A surface that mixes acidic side chains with oily ones poses a chemical problem: a binder gains by covering nonpolar groups, but pays for every charge it takes out of water without supplying a partner. The site here, on an HPt domain-containing protein from Rhodobacterales, is such a mixture, spread across helices and loops. The binder is a nanobody, and both chains are numbered sequentially, without an antibody scheme. Every structure and every change in binding described here is predicted, and none is measured.

Target sequence: MFDLTNDTMTSIRAFMATHSEAVQNAAYLLGGQPALRKAQSLLDEIASALVLTRHLTAQLLNLHALLSLQNAHCDDTIEAACFANLDPASPIVEEICVLCDELECELLKLEDTELSTALSFRLAA

Starting nanobody: DVQLVESGGGLVQAGGSLRLSCAASGFEGHVLAEYWGRQAPGKGREWVSFILPRRSFIAYASSVKGRFTISRDNAKNTLYLQMNNLKPEDTALYYCAKIYRPGGSREESWGQGTQVTVSS

A model of the two together, with the target as the first chain:
């Protein structure tokens, strides 16, 4: 068993474990079963990750794109259809935004150039 | 007190344009969402377009996409809805709303609305 409490992934692993249900619920609401499956795969893989790989970076950025509602603009996608059923007055929209904000903070703590560049572009918009 | 005042509604022929304005005052704290909704006679309320300012995100209902544009003038604290290529089915009372947290509690405020009537 690797000691996971003293590596660079400690904070993001704890975040994902703490918010596992919220991440899955949001993924399903925003992208249906395909997005839920991707979120579940990420949750499983990150639980034992010792280092940030390019694969995990892509998965984290995909989750962030979903939670930041970037995919809702794409016509004829599952994400656009799911988003069309959301009520902007619903508390769930705020909950998703808060979850996204917290994920962004965790991603920046990883101090990875690829993540930081991708997030800087999204946040600057 | 929090106040939202819509203006710019009226009677217009199909294919025409209108620009709605929503002047806001009395708001404190972070704005979580701003949107335009509408209610046609005898029908339920539906959202038309919204902004999530923190996400720099704008969305439109499928029935208005490509025809309506939401925008905001931060200096005037005013939300706009540019409506182009109007159709009779766009006839409704249009209202703006803000969702915000003035003391950590989520609150929502609406204006009284402005009538848009599209004739064929």
């Amino acid at each position: 068993m690797f000691d996971l409490t003293n590596d660079t992934m400690t904070s993001i692993r704890a975040f994902m474990a703490t918010h596992s249900e919220a991440v899955q619920n949001a993924a399903y609401l925003l992208g249906g079963q395909p997005a839920l499956r991707k979120a579940q795969s990420l949750l499983d893989e990150i639980a034992s990750a010792l280092v940030l790989t390019r694969h995990l970076t892509a998965q984290l950025l995909n989750l962030h794109a979903l939670l930041s509602l970037q995919n809702a603009h794409c016509d004829d996608t599952i994400e656009a259809a799911c988003f069309a059923n959301l009520d902007p007055a619903s508390p769930i929209v705020e909950e998703i935004c808060v979850l996204c904000d917290e994920l962004e903070c965790e991603l920046l703590k990883l101090e990875d150039t690829e993540l930081s560049t991708a997030l800087s572009f999204r946040l600057a918009a | 007190d929090v106040q939202l005042v819509e203006s710019g509604g009226g009677l217009v022929q199909a294919g025409g344009s209108l620009r709605l304005s929503c002047a806001a005052s009395g708001f404190e704290g972070h704005v979580l969402a701003e949107y335009w909704g509408r209610q046609a006679p005898g029908k339920g309320r539906e959202w038309v377009s919204f902004i999530l300012p923190r996400r720099s995100f704008i969305a439109y209902a499928s029935s208005v996409k490509g025809r309506f544009t939401i925008s905001r003038d931060n200096a005037k604290n005013t939300l706009y809805l540019q409506m182009n290529n109007l159709k009779p089915e766009d006839t409704a009372l249009y209202y703006c709303a803000k969702i915000y947290r003035p003391g950590g509690s989520r609150e929502e405020s609406w204006g009284q609305g402005t009538q848009v009537t599209v004739s064929s």

The starting design, which is the current lead at the outset, has no reliably predicted position on the target.

Trial 1 puts lysine in place of the binder's Arg55, in CDR2, and leucine in place of Arg101, in CDR3. The variant is less likely to bind, by the model. One swap keeps a positive charge and the other removes one, but with neither design placed reliably, no contact explains the loss.

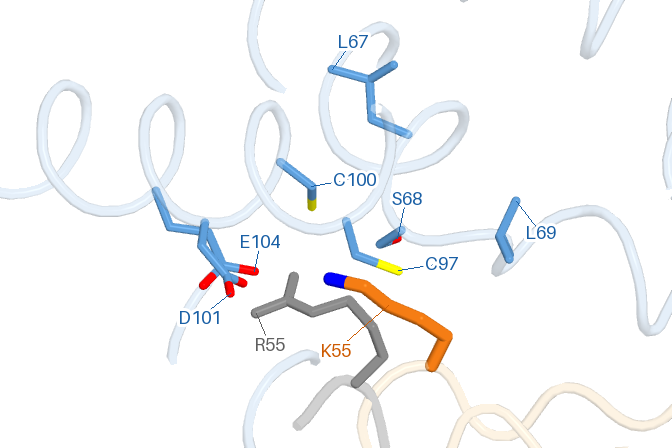
Lysine (orange) in place of Arg55 (gray), with target residues in blue, including Cys97, Asp101 and Glu104. Each close-up shows one of several predicted models, with close polar atoms joined by dashes; the text counts only contacts that most of the models share.

Trial 2 tries aspartate in place of Ser56 and valine in place of Ala59, both in CDR2, and the model finds binding less likely than for the start. The loop gains a negative charge and some bulk, and its position on the target remains uncertain.

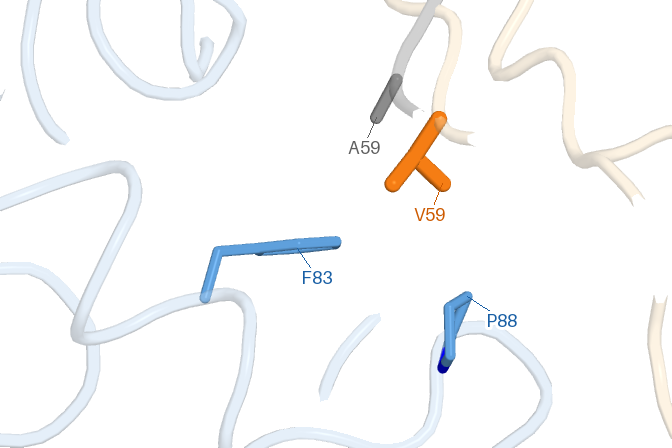
Valine in place of Ala59, with the target's Phe83 and Pro88.

In trial 3, the binder takes lysine in place of both Arg55 and Arg101. Predicted binding becomes less likely. Charge is conserved, so arginine's shape or hydrogen bonding may matter, though there is no dependable complex in which to check.

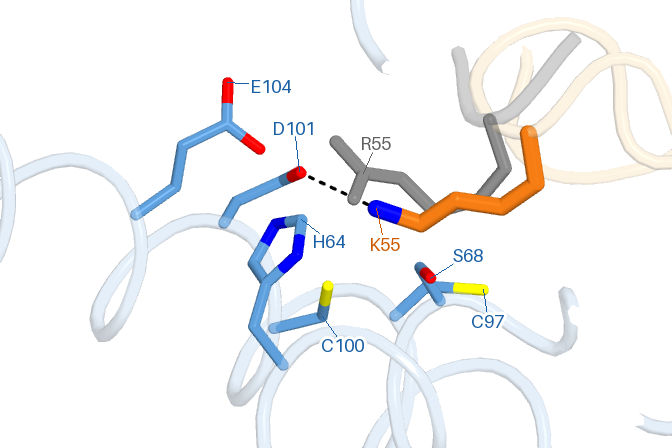
Lysine in place of Arg55, with the target's Ser68, Cys100, Asp101 and Glu104.

Trial 4 alters CDR3, with aspartate in place of Ile99 and histidine in place of Arg101. This design is also less likely to bind, by the model. The loop becomes more negative, which might suit an acidic site poorly, but the complex is too uncertain to show it.

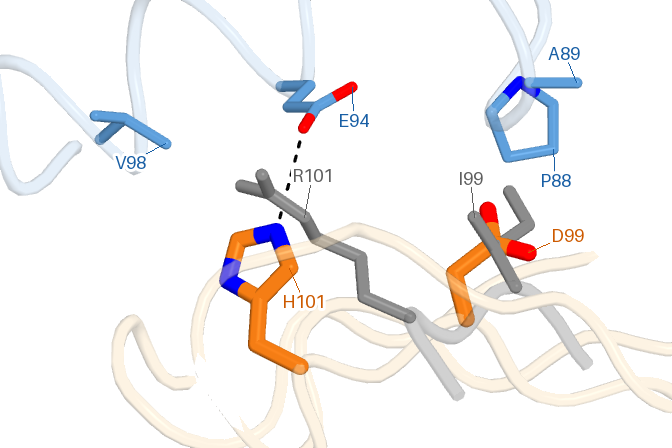
Aspartate in place of Ile99 and histidine in place of Arg101, with the target's Pro88, Ala89 and Glu94.

Trial 5 gives the binder glutamine in place of Arg55 and Arg106, and valine in place of Phe57 and Ile99. The model rates it less likely to bind than the start. Two positive charges and an aromatic ring go at once, and without a settled placement no single swap can be blamed.

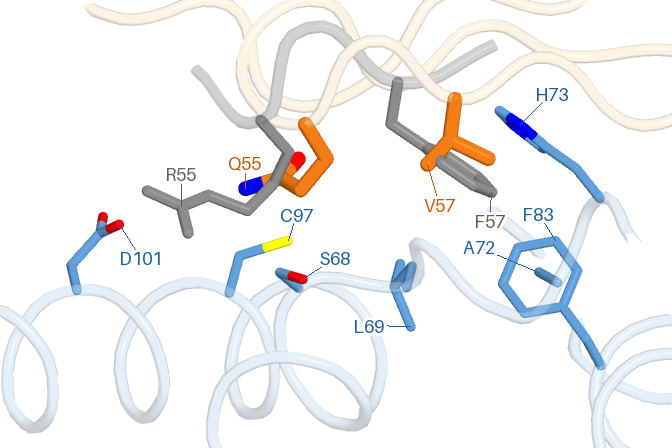
Valine in place of Phe57 and glutamine in place of Arg55, with the target's Leu69, Phe83 and Asp101.

Trial 6 pairs threonine in place of Ala33, in CDR1, with valine in place of Ile99, in CDR3. The result is more likely to bind, by the model, and becomes the current lead. The nanobody now takes a definite position. Its Thr33 rests against the target's Pro88 and hydrogen bonds to that residue's backbone, while its Val99 meets the target's Ala89. Threonine offers both a hydroxyl and a methyl group, which plausibly suits a proline's carbonyl and nonpolar ring, but the two swaps share the credit.

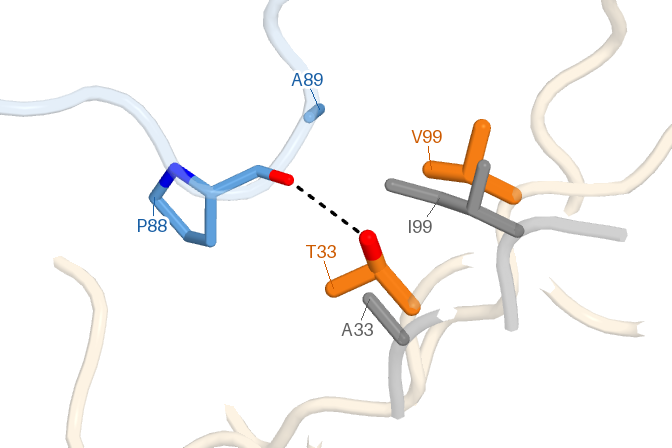
Valine in place of Ile99 and threonine in place of Ala33, with the target's Pro88 and Ala89.

Trial 7 brings tyrosine in place of Leu32, in CDR1, and proline in place of Val99. Binding is predicted to be far less likely. In the current lead these residues lie against the target's Glu94 and Ala89 respectively, whereas the variant cannot be placed with confidence. A bulky ring or a constrained CDR3 backbone could each spoil the fit.

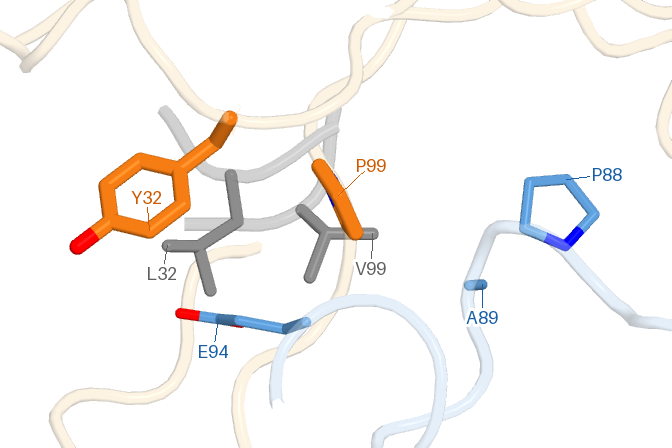
Tyrosine in place of Leu32 and proline in place of Val99, with the target's Pro88, Ala89 and Glu94.

Trial 8 combines phenylalanine in place of both Thr33 and Val99, isoleucine in place of Phe50, and tyrosine in place of Arg106. By the model, this binder is far less likely to bind, and it has no clear position. In the current lead, Phe50 of CDR2 covers the target's Phe83 and Pro88. Arg106 of CDR3 hydrogen bonds to the target backbone at Ala89 and Ser90, touches Pro91 and forms a salt bridge with Glu94. The new rings may crowd this target loop while sacrificing polar contacts.

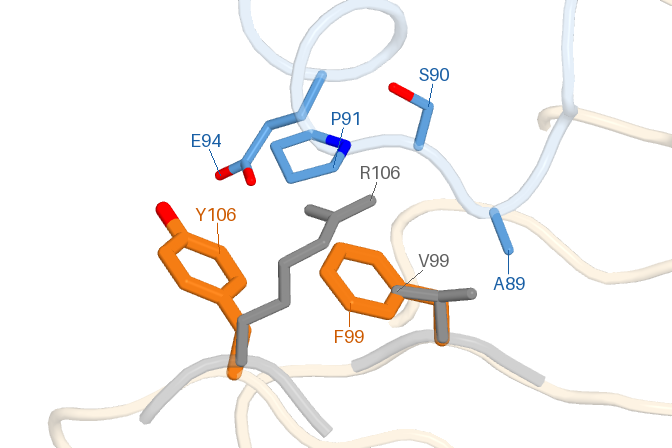
Tyrosine in place of Arg106 and phenylalanine in place of Val99, laid onto the earlier design's pose, with the target's Ala89, Pro91 and Glu94.

In trial 9, CDR2 carries glutamine in place of Arg55 and serine in place of Phe57. The model makes binding less likely and no longer settles on a placement. The current lead's Arg55 lies along the target's Cys97 and Cys100 and pairs with Asp101 and Glu104, albeit near the like charge of the target's Arg122. Its Phe57 contacts the target's Leu69, His73 and Phe83. Neutral polar side chains probably replace neither the salt bridges nor the nonpolar cover.

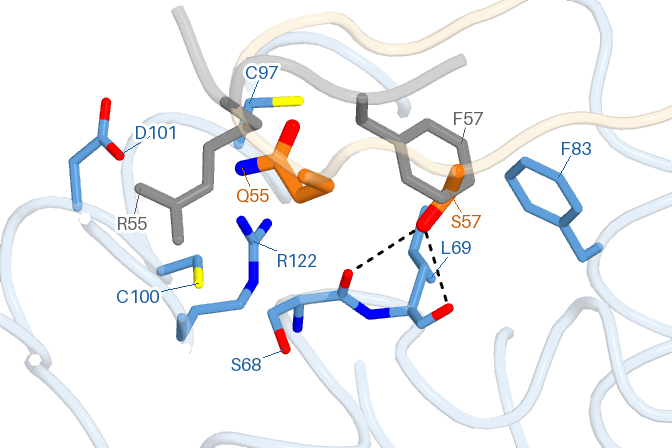
Glutamine in place of Arg55 and serine in place of Phe57, with the target's Leu69, Phe83, Asp101 and Arg122.

Trial 10 uses glycine in place of Phe50, tyrosine in place of Arg54 and serine in place of Arg55, leaving the binder far less likely to bind in the prediction. The swaps remove the ring over the target's Phe83 and Pro88, and both arginines that pair with the target's Asp101. CDR2 probably has too little left to hold on with, and no reliable complex emerges.

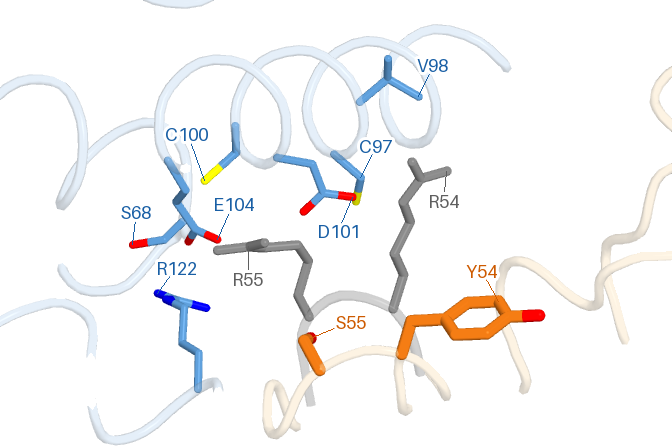
Serine in place of Arg55 and tyrosine in place of Arg54, laid onto the earlier design's pose, with the target's Cys97, Asp101 and Glu104.

Trial 11 introduces isoleucine in place of Leu52, leucine in place of Pro53, lysine in place of Arg101 and glutamine in place of Arg106. The model judges this binder more likely to bind, and all four swaps pass into the current lead. Ile52 keeps leucine's contact with the target's Val93 and adds Cys97, while the binder's residue 53 has no steady partner before or after. Gln106 retains the contacts with the target's Pro91 and Ala89 backbone, but not Ser90. Both CDR3 salt bridges to the target's Glu94 go, and the binder's Arg54 takes up Glu94 and Cys97. Thr33 loses its hold on the target's Pro88. Better seating of CDR2 may outweigh these losses, though no swap is isolated.

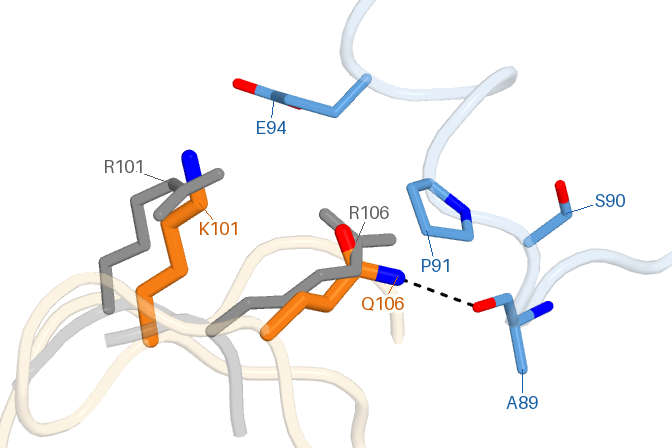
Glutamine in place of Arg106 and lysine in place of Arg101, with the target's Ala89, Ser90, Pro91 and Glu94.

With threonine in place of Leu32 and tyrosine in place of Arg55, the binder of trial 12 is less likely to bind, by the model. Thr32 adds a hydrogen bond to the target's Glu94. Tyr55 hydrogen bonds to the target's Leu67 backbone and touches Ser68, Leu69 and Cys97, but gives up the salt bridges to Asp101 and Glu104. The binder's framework Trp47 also leaves the target's Ala84 and Leu86. The new hydrogen bonds apparently do not repay what is lost.

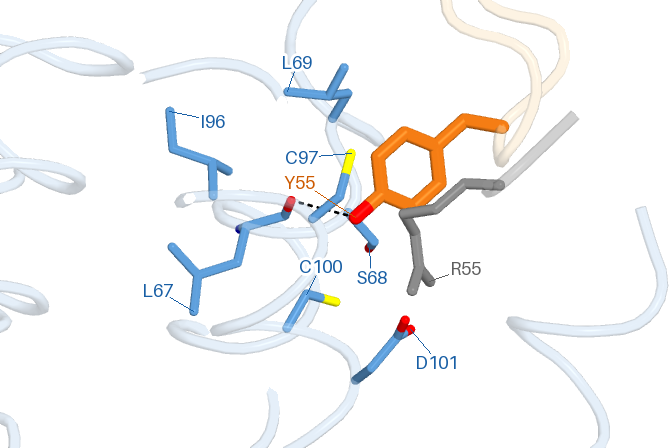
Tyrosine in place of Arg55, with the target's Leu67, Ser68, Leu69 and Cys97.

Trial 13 sets lysine in place of Arg55, aspartate in place of Ser56 and valine in place of Phe57. The binder is predicted to be about as likely to bind as the current lead, which stays. Lys55 keeps the target's Cys97, Cys100 and Asp101 but loses Glu104, and Asp56, like the serine, has no steady partner. Val57 holds only the target's Leu69, suggesting that a ring is dispensable here.

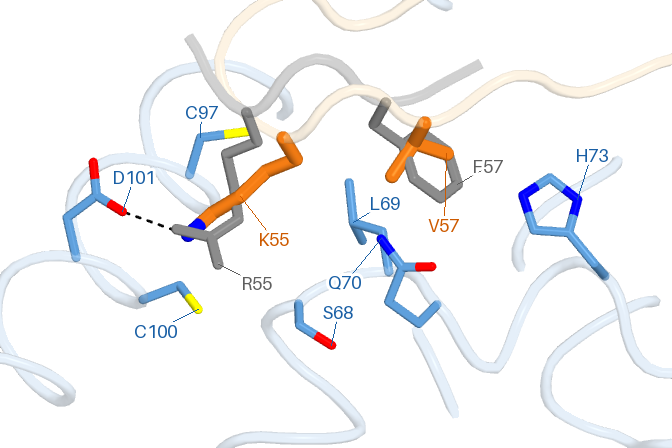
Lysine in place of Arg55 and valine in place of Phe57, with the target's Leu69, His73, Cys97 and Asp101.

Trial 14 has arginine in place of His30, methionine in place of Arg55 and alanine in place of Phe57. Binding is more likely, by the model, and this becomes the current lead. Met55 trades salt bridges for broad contact with the target's Ser68, Leu69, Ile96, Cys97 and Cys100, a largely nonpolar patch suited to a flexible thioether. In CDR1, Arg30 pairs with the target's Asp101, where histidine had no lasting contact. Ala57 still reaches the target's Leu69 and Phe83. The binder's Thr33 regains the target's Pro88, and its Ile52 exchanges the target's Cys97 for Phe83, although its Trp47 leaves the target's Ala84 and Leu86. The swaps may work together by dividing charge pairing and nonpolar packing between different residues.

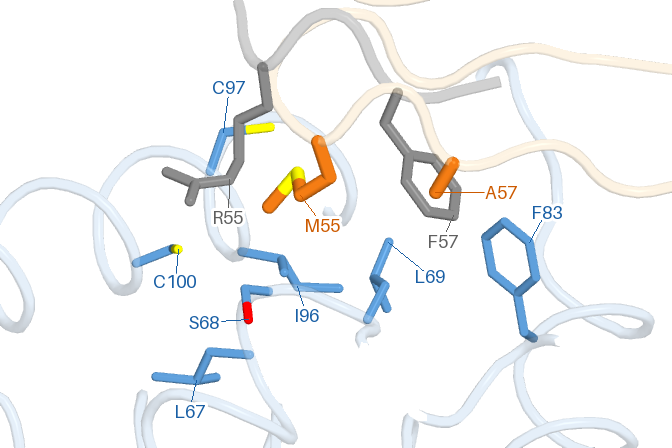
Methionine in place of Arg55 and alanine in place of Phe57, with the target's Leu69, Phe83, Ile96 and Cys100.

Trial 15 puts threonine in place of Ala57, leucine in place of Ile58 and proline in place of Val99. The model finds this binder far less likely to bind. Thr57 keeps alanine's partners and residue 58 stays marginal, but Pro99 only grazes the target's Pro88 and Ala89. The binder's Tyr35 picks up that alanine, yet Thr33 loses its hydrogen bond and Met55 loses the target's Ile96. Proline at 99 again accompanies a large drop, perhaps by distorting CDR3, though it is not tested alone.

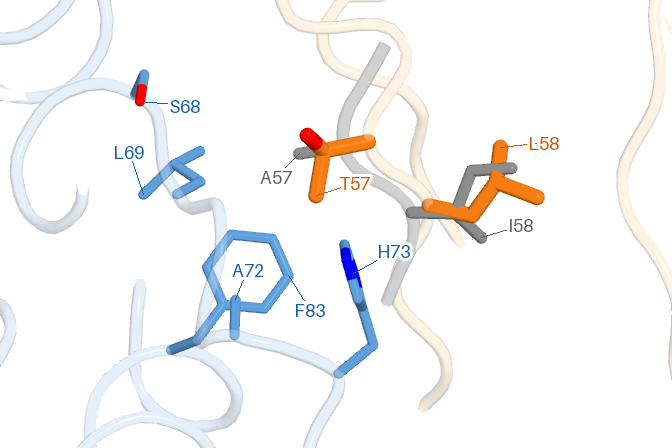
Threonine in place of Ala57 and leucine in place of Ile58, with the target's Leu69, His73 and Phe83.

Trial 16 tests proline in place of Ala57 and aspartate in place of CDR3's Glu108, and predicted binding is far less likely. Direct contacts hardly explain this: Pro57 still meets the target's Leu69 and Phe83, and residue 108 merely brushes the target's Ala89 either way. However, Met55 loses the target's Leu69 and Ile96, and the binder's Thr33 loses its hydrogen bond, so proline may be reshaping CDR2.

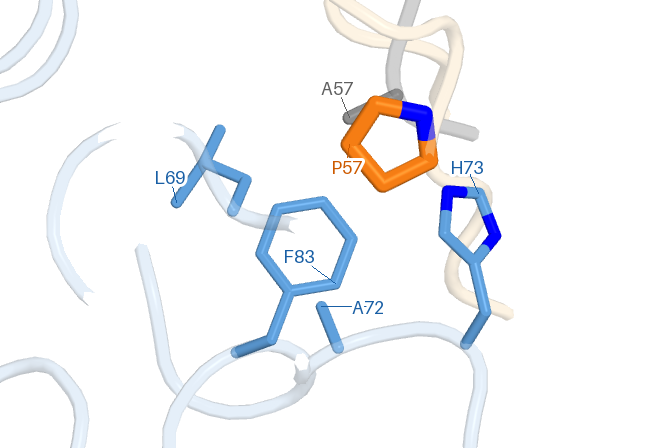
Proline in place of Ala57, with the target's Leu69, Ala72, His73 and Phe83.

In trial 17, CDR2 receives aspartate in place of Met55 and valine in place of Ala59. The variant is far less likely to bind, by the model. Asp55 keeps only the target's Ser68 and Leu69. Val59 adds the target's Ala84 to its contact with Phe83, while the binder's Thr33 again loses its hydrogen bond. The likeliest cause is a short carboxylate on a nonpolar patch flanked by acids.

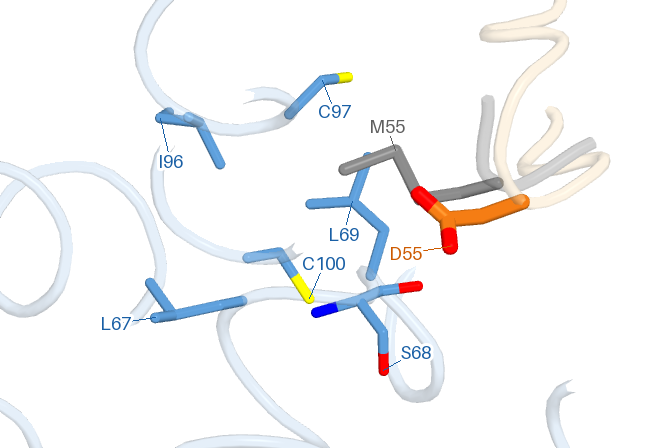
Aspartate in place of Met55, with the target's Ser68, Leu69, Ile96 and Cys97.

Trial 18 trims CDR1, with valine in place of Leu32 and serine in place of Tyr35. The modelled likelihood of binding is essentially unchanged, and neither swap is kept. Val32 still touches the target's Glu94, Ser35 has only faint contact with the target's Pro88 where tyrosine rested against it, and Arg30 switches from the target's Asp101 to Glu94. Both positions seem tolerant of these smaller side chains.

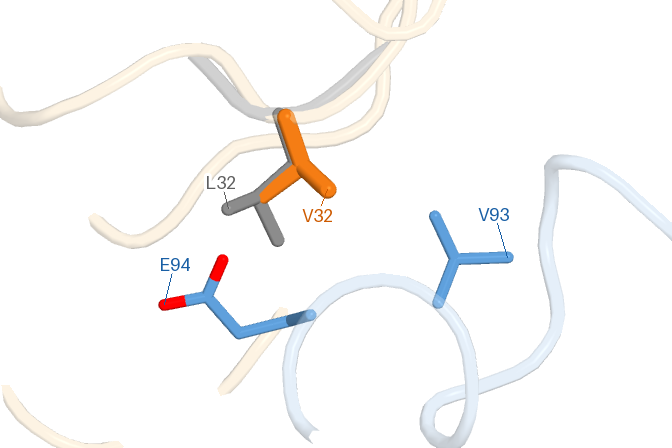
Valine in place of Leu32, with the target's Val93 and Glu94.

The best design overall is that of trial 14, which also carries the swaps of trials 6 and 11. By the model it is far more likely to bind than the start, and its interface is predicted with moderate confidence.

Final nanobody: DVQLVESGGGLVQAGGSLRLSCAASGFEGRVLTEYWGRQAPGKGREWVSFIILRMSAIAYASSVKGRFTISRDNAKNTLYLQMNNLKPEDTALYYCAKVYKPGGSQEESWGQGTQVTVSS

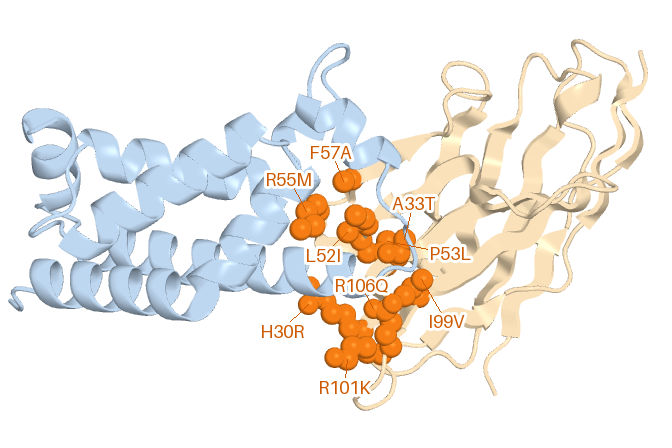
The final complex, with the target pale blue, the binder pale orange and side chains that differ from the start as orange spheres.

The predictions favor a nonpolar CDR2 face: a long, flexible methionine at 55 over the target's Leu69, Ile96, Cys97 and Cys100, and the binder's Phe50, Ile52, Ala57 and Ala59 around the target's Phe83. At the target's Pro88 and Ala89, they favor the compact Thr33 and Val99, backbone hydrogen bonds from Thr33 and Gln106, and aromatic cover from Trp47 and Phe50. Positive side chains meet the surrounding acids. In the final complex, the binder's Arg30 and Arg54 pair with the target's Asp101, Arg54 also with Glu104, and framework Lys65 with Asp75. The binder's Lys101, unpaired when first introduced, reaches the target's Glu94.

The predictions disfavor aspartate at binder position 55, proline at 57 or 99, large rings at 33, 99 and 106, and stripping CDR2 of nonpolar cover and positive charge together. Because every trial combines swaps, each of these preferences is an inference from the pattern of outcomes and contacts.